An antibody Fv against a CopG domain protein

A surface that mixes acids, bases and exposed backbone poses an awkward chemical problem: a binder must cover it without stranding polar groups away from water or crowding like charges together. The target here, a ribbon-helix-helix CopG domain-containing protein, offered such a surface across its helices and loops. Every structure and every effect on binding below was a computer prediction, not a measurement.

Target sequence: MTEVAVSTRISRDTKALVEDLMREERIDRSAALRKLLHLGVDEYRRRKALDALAAGRVSFGEAAEIAGLTLWEFRELVKDRKVRWVAGGVVEDVKRGLGGR

Starting Fv: VH: EVQLQESGPSLVKPSQTLSLTCSVTGDYILHYWWSWIRKFPGNKLEYMGYITRSGSTKYHPSLKSRISITRDTSKNQYYLQLNSVTTEDTATYYCARQNARYWGQGTSVTVSS VL: DIVLTQSPATLSVTPGDSVSLSCRASQSVGDYLHWYQQKSHESPRLLIKYTSKLESGIPSRFSGSGSGTDFTLSINSVETEDFGMYFCQQSIGEIYTFGGGTKLEIK

Backbone model:
Amino acid sequence: MTEVAVSTRISRDTKALVEDLMREERIDRSAALRKLLHLGVDEYRRRKALDALAAGRVSFGEAAEIAGLTLWEFRELVKDRKVRWVAGGVVEDVKRGLGGR
Amino acid sequence: EVQLQESGPSLVKPSQTLSLTCSVTGDYILHYWWSWIRKFPGNKLEYMGYITRSGSTKYHPSLKSRISITRDTSKNQYYLQLNSVTTEDTATYYCARQNARYWGQGTSVTVSS
Amino acid sequence: DIVLTQSPATLSVTPGDSVSLSCRASQSVGDYLHWYQQKSHESPRLLIKYTSKLESGIPSRFSGSGSGTDFTLSINSVETEDFGMYFCQQSIGEIYTFGGGTKLEIK
């Protein structure tokens, strides 16, 4: 795998969280940033998979492959997201803006 | 761009342990689940097992007592260990990402005295 | 285990012929049936996923059909580079299985 350098600016709050991760896990800044990026890439791919499934662009099995999950793991993800989404939408005294939506 | 490469011995004696490594480039192994597949003489394919993103494993029932699949995320590698081999374990061994389009080149392993 | 039975075991054809390869499952696999090609000294290559979806980069002379337990891979006008082994594979069970393969060879 060929690595590339990428740079950007981050908020002071984000920097503080990176430094917390460095201390908690005793890793350097580069390792902490890579770890956070991997987590973000992972969540992004799960969202892409769920969006593609909902839009009918892919089958259930294809969506699981996009998410990097087995069929059983993906079934749990779809179930959890639907349950949370439905509960948020149903409980919506939307005027109140309840957290957790 | 994803590449998988198997490595390990090409000859193993009966009763020994076969140990193979799959080196992955172009992808981070924690983003997917990863499998081992083998092809016997006579062109029969067997899906041996896999390791999930969480580290859980699933193995073919016929191999359950002697197979182990593990990984090392710092090296971006995952491994096959097959204990107590016999001549019936002679095969070409492949690593693969999930059951998708990406396969390693395969490594031929002969089990012989 | 879900058993996949491929027929015929060997199919001898002349380039330009159109052929069909069969895969039959011991129980329903839904559309979770995939086709691979393997040429001598090469790794398997995915041709068709989910019964009928052509993988990117695979020539359009390949097509898949079927459902449930009965599946077909079709090659319209076989070319010389098409000779080799063809395997079906199911991905619905906890343990995935392959068919026994069909060897496509020159007559």

Numbering was sequential along each chain, rather than by an antibody scheme. Binder residues carry VH or VL, and all others belong to the target. Each design was built on and compared with the baseline, the best design up to that point.

For the VL Y50F variant, the predicted strength of binding persisted. This CDR-L2 tyrosine had hydrogen-bonded to E65 and the backbone of G61 and E62. Phenylalanine lost those bonds but still lay against the same residues, while VL K49 gained a salt bridge to E65. The ring and the new bridge may have been enough to cover the loss. The baseline stood.

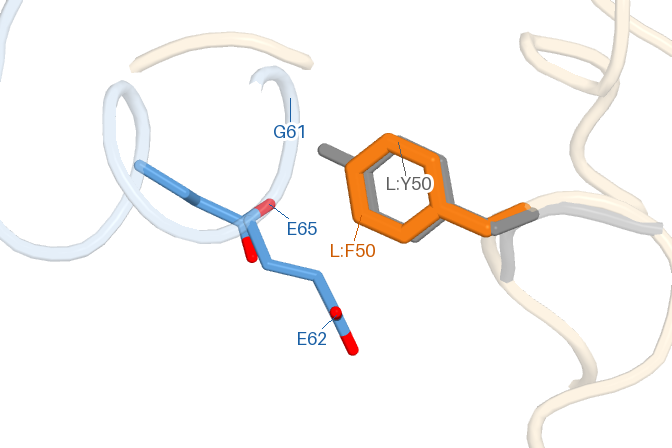
VL Y50F by target G61, E62 and E65, with the old binder overlaid on the new pose; here and in later close-ups, the old side chain is gray, the new one orange and the target blue. Throughout, dashed lines are the polar contacts of just the one model drawn; some don't hold up in repeat predictions, and the text doesn't count them.

In the calculation, VL Y50N appeared to compromise binding and was dropped. No reliable pose emerged to replace the tyrosine's contacts with G61, E62 and E65. Asparagine can hydrogen-bond but is short, so beside the phenylalanine result this suggested that the ring mattered more than the hydroxyl.

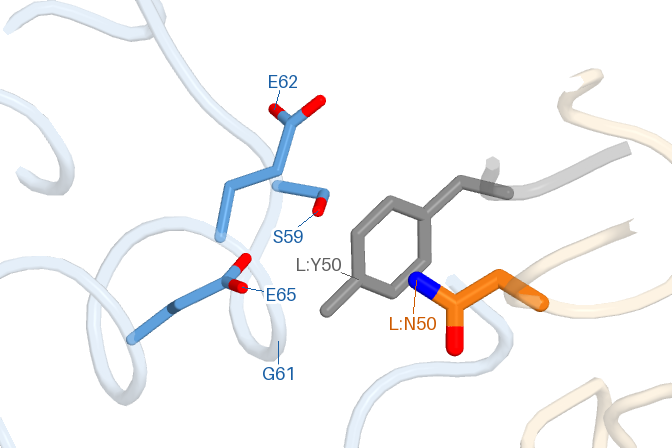
VL Y50N with target S59, G61, E62 and E65.

The binder bearing VH H31E + VH R53Q + VL E94Q was predicted to stick less well than the baseline. VH H31 in CDR-H1 had rested on V41 and R45, while VL E94 in CDR-L3 only grazed W72. VH R53 in CDR-H2 had formed a salt bridge with D42 and a hydrogen bond to the A67 backbone. Losing that bridge was a plausible cause, but the pose was uncertain and the replacements could not be judged separately. None was kept.

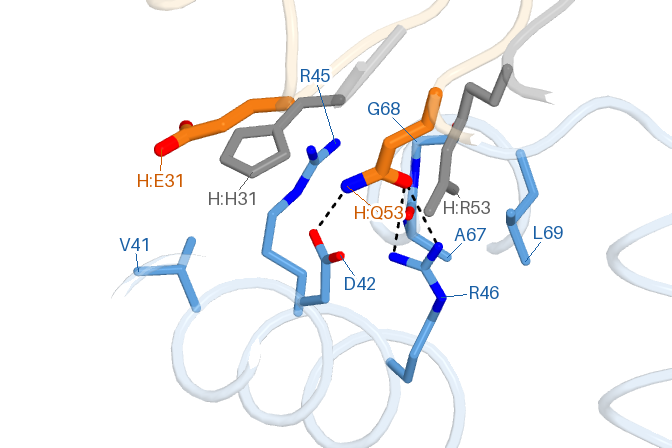
VH R53Q and VH H31E with target V41, D42, R45, R46 and A67 to L69.

VH H31M drew a neutral prediction, leaving the baseline unchanged. The flexible methionine kept V41 and R45, reached H38 and D42, and hydrogen-bonded through its backbone to R45. However, VH Y32 lost touch with G68, so the broader contact may have been offset next door.

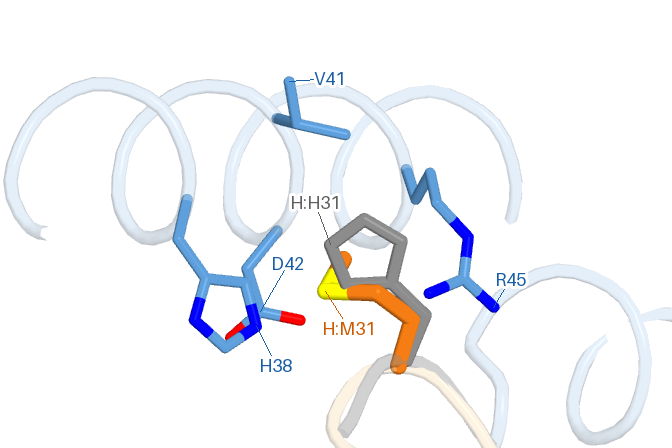
VH H31M by target H38, V41, D42 and R45, with the old binder overlaid on the new pose.

For the VH N99F variant, predicted binding grew stronger, and it became the baseline. The CDR-H3 asparagine had hardly reached E65, whereas phenylalanine settled against it. Glutamate has nonpolar carbons beneath its charged tip, which may have given the ring a useful surface.

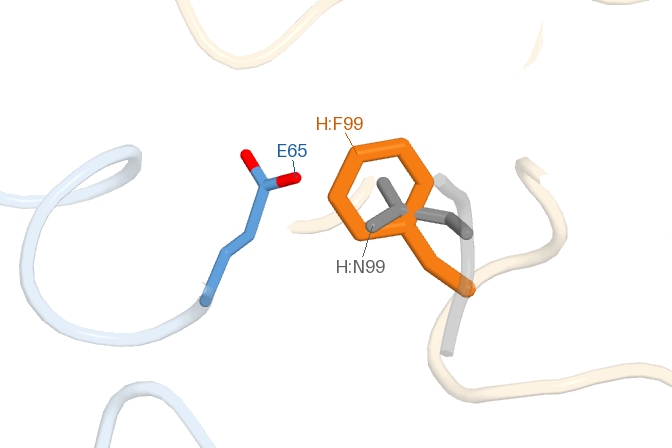
VH N99F with target E65.

VH L30I appeared to boost modelled binding and was carried forward. This CDR-H1 leucine had only brushed D42, while isoleucine lay against H38. Nearby, VH D27 gained a salt bridge to R45, VH Y28 a hydrogen bond to E3, and VH H31 a contact with H38. Branching closer to the backbone may have helped seat the whole loop.

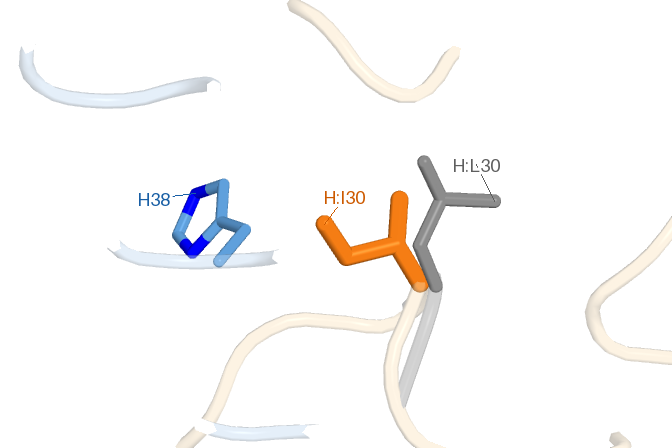
VH L30I with target H38.

The binder bearing VH Y50L + VH R53E + VH R101G was predicted to stick far worse than the baseline, which stayed. VH Y50 in CDR-H2 had covered T70, VH R53 had paired with D42, and VH R101 in CDR-H3 had lacked a steady partner. No dependable pose resulted. An acid facing D42 could have been repelled, although the other replacements may also have contributed.

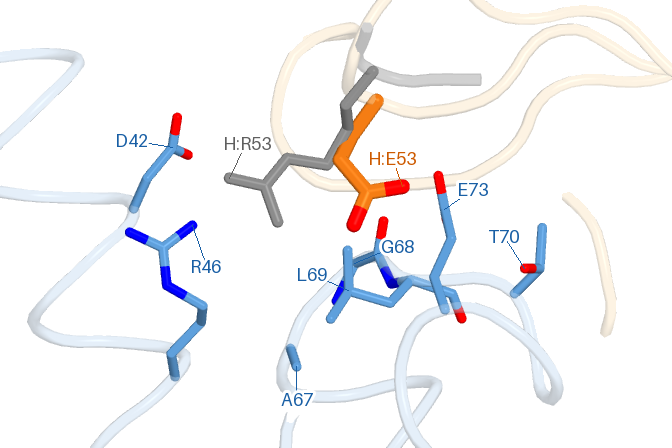
VH R53E laid onto the earlier pose, with target D42, R46, A67 to T70 and E73.

The computed verdict on VH Q98L was a large loss, and it was discarded. This CDR-H3 glutamine had only skimmed E65, G68 and L69, yet leucine left the pose unresolved. Such faint contacts did not explain the result; the polar amide may have supported the loop or suited the nearby target backbone.

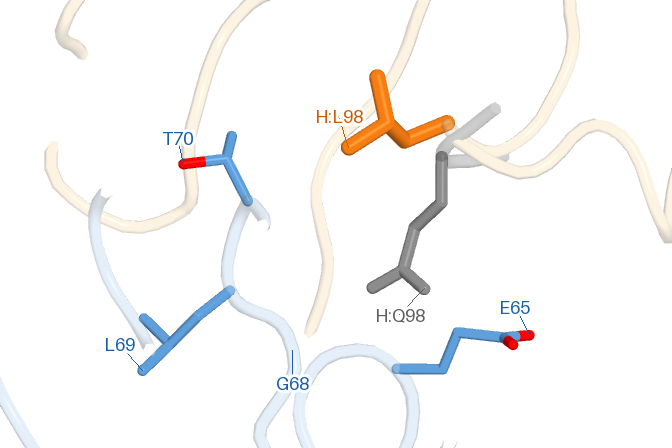
VH Q98L laid onto the earlier pose, with target E65, G68, L69 and T70.

For the VH R53L variant, predicted binding fell sharply, so arginine stayed. Leucine still touched L69 but gave up G68, the D42 salt bridge and the A67 backbone bond. VH D27 and VH H31 also lost their side-chain contacts with R45, though VH H31 gained a backbone bond to it. Arginine's polar contacts apparently outweighed the cost of sitting near the positive R46.

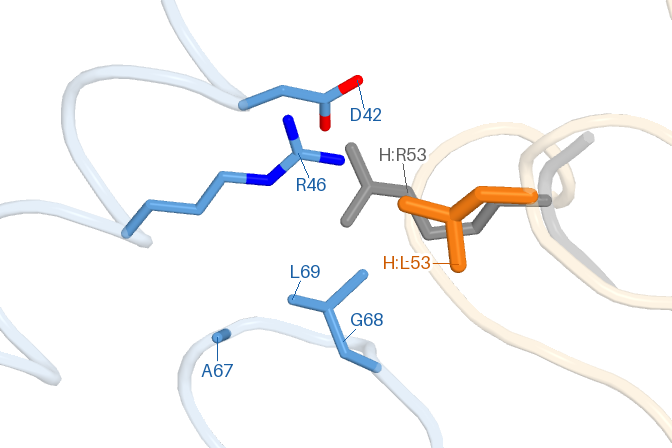
VH R53L with target D42, R46, A67, G68 and L69.

In the model, VH Y32W appeared to strengthen binding, giving a new baseline. The CDR-H1 tyrosine had by then been resting on R45 alone. Tryptophan spanned R45 and G68, and VH R101 gained a salt bridge to E65. A broad ring probably suited both the arginine and the backbone that glycine leaves exposed.

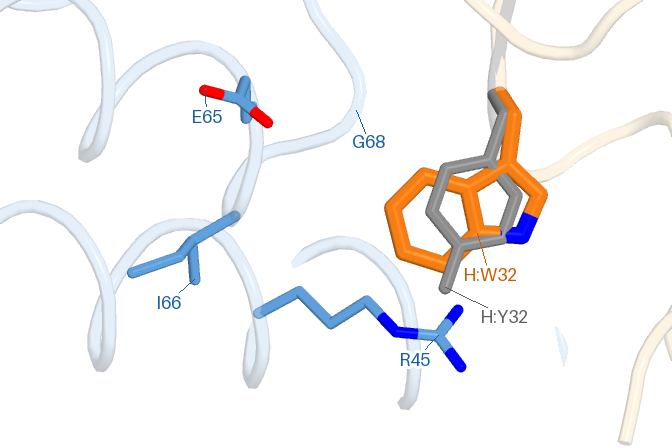
VH Y32W with target R45, E65, I66 and G68.

The binder bearing VH W32Y + VH R53Y + VH Q98D was expected to hold far more weakly than the baseline and was set aside. It shrank the ring over R45 and G68, removed the positive partner of D42, and put an acid where glutamine had skimmed E65. With no trustworthy pose, any or all of these could have been responsible.

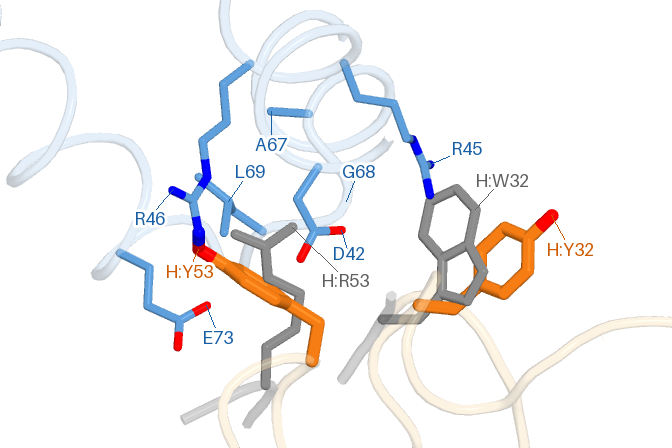
VH R53Y and VH W32Y with target D42, R45, R46, A67 to L69 and E73.

VH W33H came out as a predicted loss and was not retained. This CDR-H1 tryptophan had covered L69 and T70 and hydrogen-bonded to the L69 backbone, while histidine touched only T70. The salt bridge from VH R101 to E65 also disappeared, although VL Y32 regained a bond to the G61 backbone. The smaller ring seemingly lacked the reach to combine packing with hydrogen bonding.

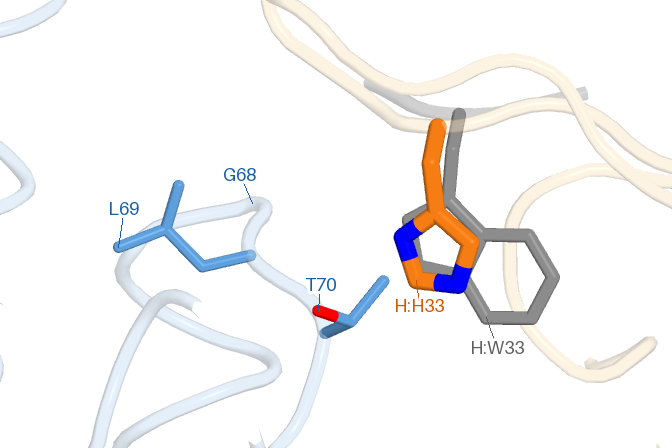
VH W33H with target G68, L69 and T70.

For the VH G26I + VH W33L + VH R53Y variant, predicted binding dropped steeply, and the baseline held. VH G26 in CDR-H1 had scarcely met M1, but the other replacements removed the side chains bonded to L69, A67 and D42. The pose was unreliable. Those lost bonds offered a likely explanation, without showing what isoleucine did.

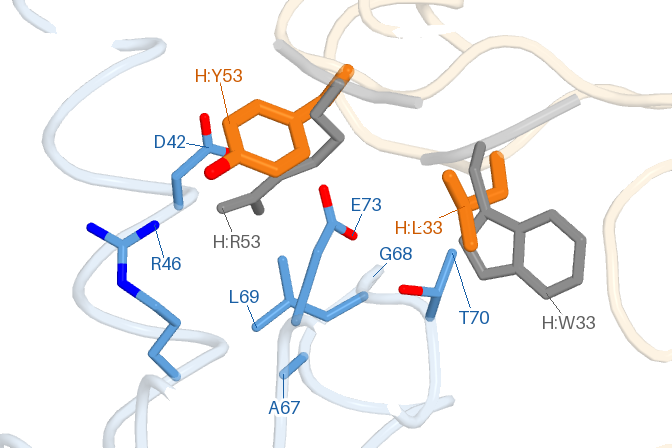
VH R53Y and VH W33L laid onto the earlier pose, with target D42, R46, A67 to T70 and E73.

By computation, VH G26L + VL Y32Q + VL E94P appeared to improve binding, and all were adopted. VH L26 only brushed M1 and T2. In CDR-L1, VL Q32 kept the tyrosine's contact with L71 but not G61, and VL P94, like the glutamate before it, had no steady partner. VL D31 gained a hydrogen bond to S59, while VH H31 lost contact with R45. These shifts did not clearly explain the gain or single out any replacement.

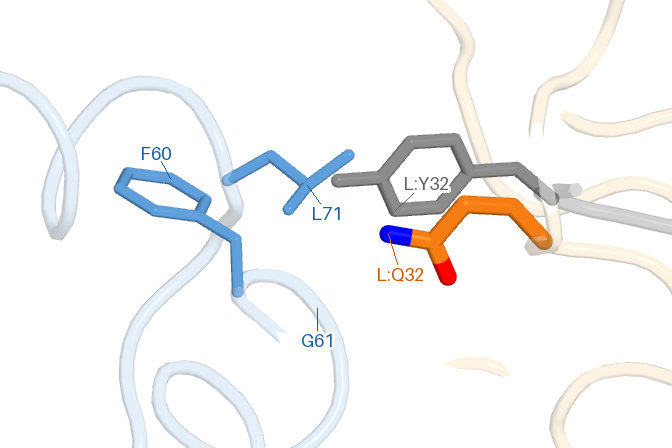
VL Y32Q with target F60, G61 and L71.

The binder bearing VH F99D was predicted to stick much less well than the baseline, so phenylalanine remained. The ring had lain against E65, and aspartate yielded no credible pose. It probably both removed that packing and set one negative charge against another.

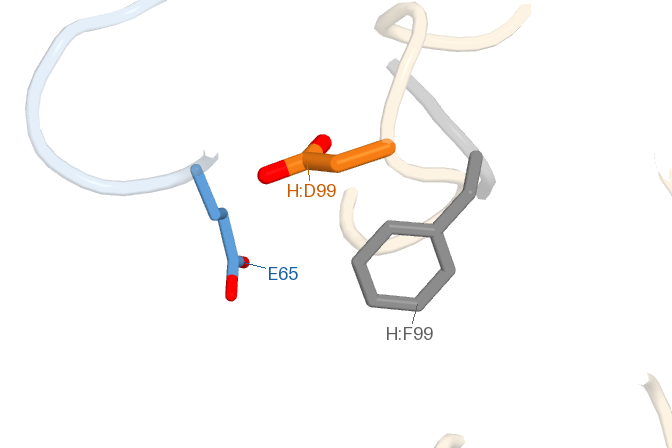
VH F99D laid onto the earlier pose, with target E65.

The predicted verdict on VH L26F was neutral, and leucine was kept. Phenylalanine leaned on T2, where leucine had merely grazed M1 and T2. Chain ends are often mobile, which may be why closer contact there earned little.

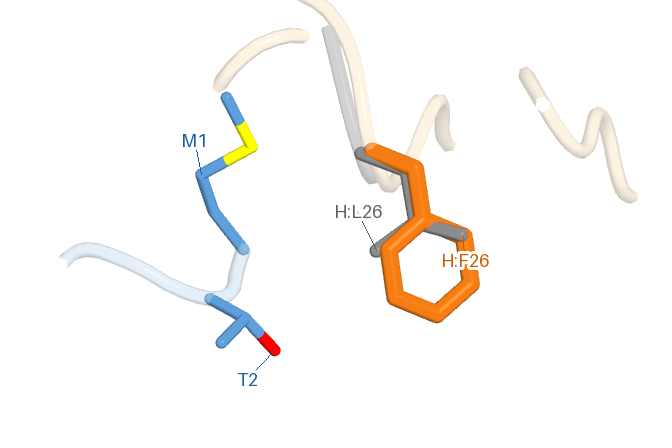
VH L26F with target M1 and T2.

For the VL D31M variant, predicted binding stayed about level, and the baseline was unchanged. The CDR-L1 aspartate had hydrogen-bonded to S59, whereas methionine found no lasting contact. That bond seemed dispensable, perhaps because water could satisfy the serine equally well.

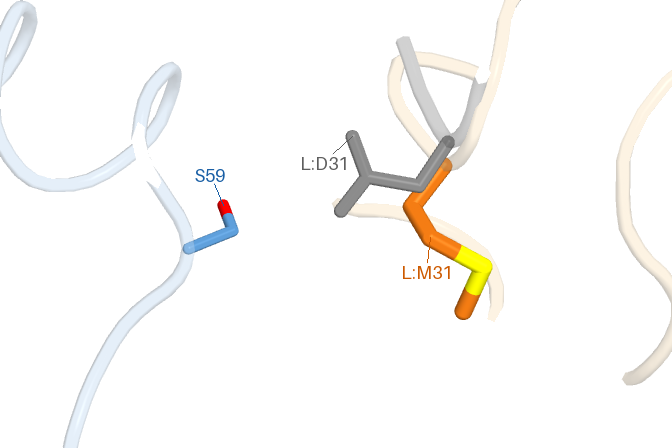
VL D31M with target S59.

VH R53D appeared to compromise modelled binding severely and was rejected. Arginine had engaged D42, L69 and the A67 backbone, while aspartate produced no settled pose. Although an acid might have suited R46, this one was probably too short for the old contacts and repelled by D42.

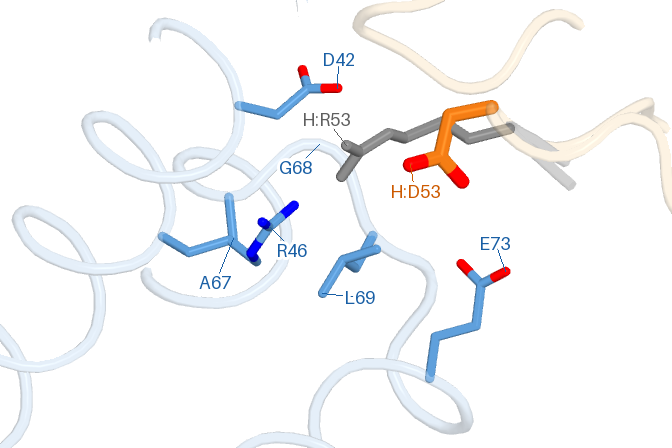
VH R53D laid onto the earlier pose, with target D42, R46, A67 to L69 and E73.

The best design overall carried VH G26L + VH L30I + VH Y32W + VH N99F and VL Y32Q + VL E94P. It was predicted to bind far better than the starting Fv, with a confidently modelled interface.

Final Fv: VH: EVQLQESGPSLVKPSQTLSLTCSVTLDYIIHWWWSWIRKFPGNKLEYMGYITRSGSTKYHPSLKSRISITRDTSKNQYYLQLNSVTTEDTATYYCARQFARYWGQGTSVTVSS VL: DIVLTQSPATLSVTPGDSVSLSCRASQSVGDQLHWYQQKSHESPRLLIKYTSKLESGIPSRFSGSGSGTDFTLSINSVETEDFGMYFCQQSIGPIYTFGGGTKLEIK

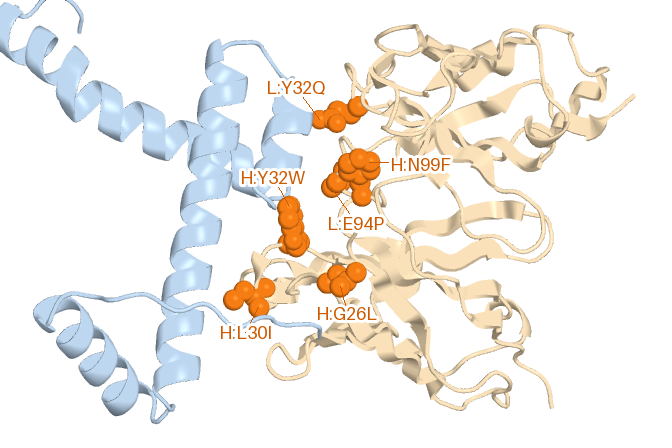
The whole final complex, with the target pale blue, the binder pale orange and side chains that differ from the start as orange spheres.

Taken together, the predictions favored a long, positive side chain at VH 53, able to reach both D42 and the A67 backbone. They favored broad rings around it and along the adjoining surface: tryptophan at VH 32 over R45 and G68, tryptophan at VH 33 bonding to the L69 backbone, phenylalanine at VH 99 against E65, and tyrosine or phenylalanine at VL 50 over G61 and E62. Isoleucine suited VH 30 beside H38. Glutamine was preferred at VH 98, where it ultimately hydrogen-bonded to the E65 backbone.

The predictions were more forgiving at VH 26, VH 31 and VL 31, where leucine to phenylalanine, histidine to methionine and aspartate to methionine, respectively, changed little. They argued against acids at VH 53 or VH 99, leucine at VH 53 or VH 98, and smaller side chains in place of the rings at VH 33 and VL 50.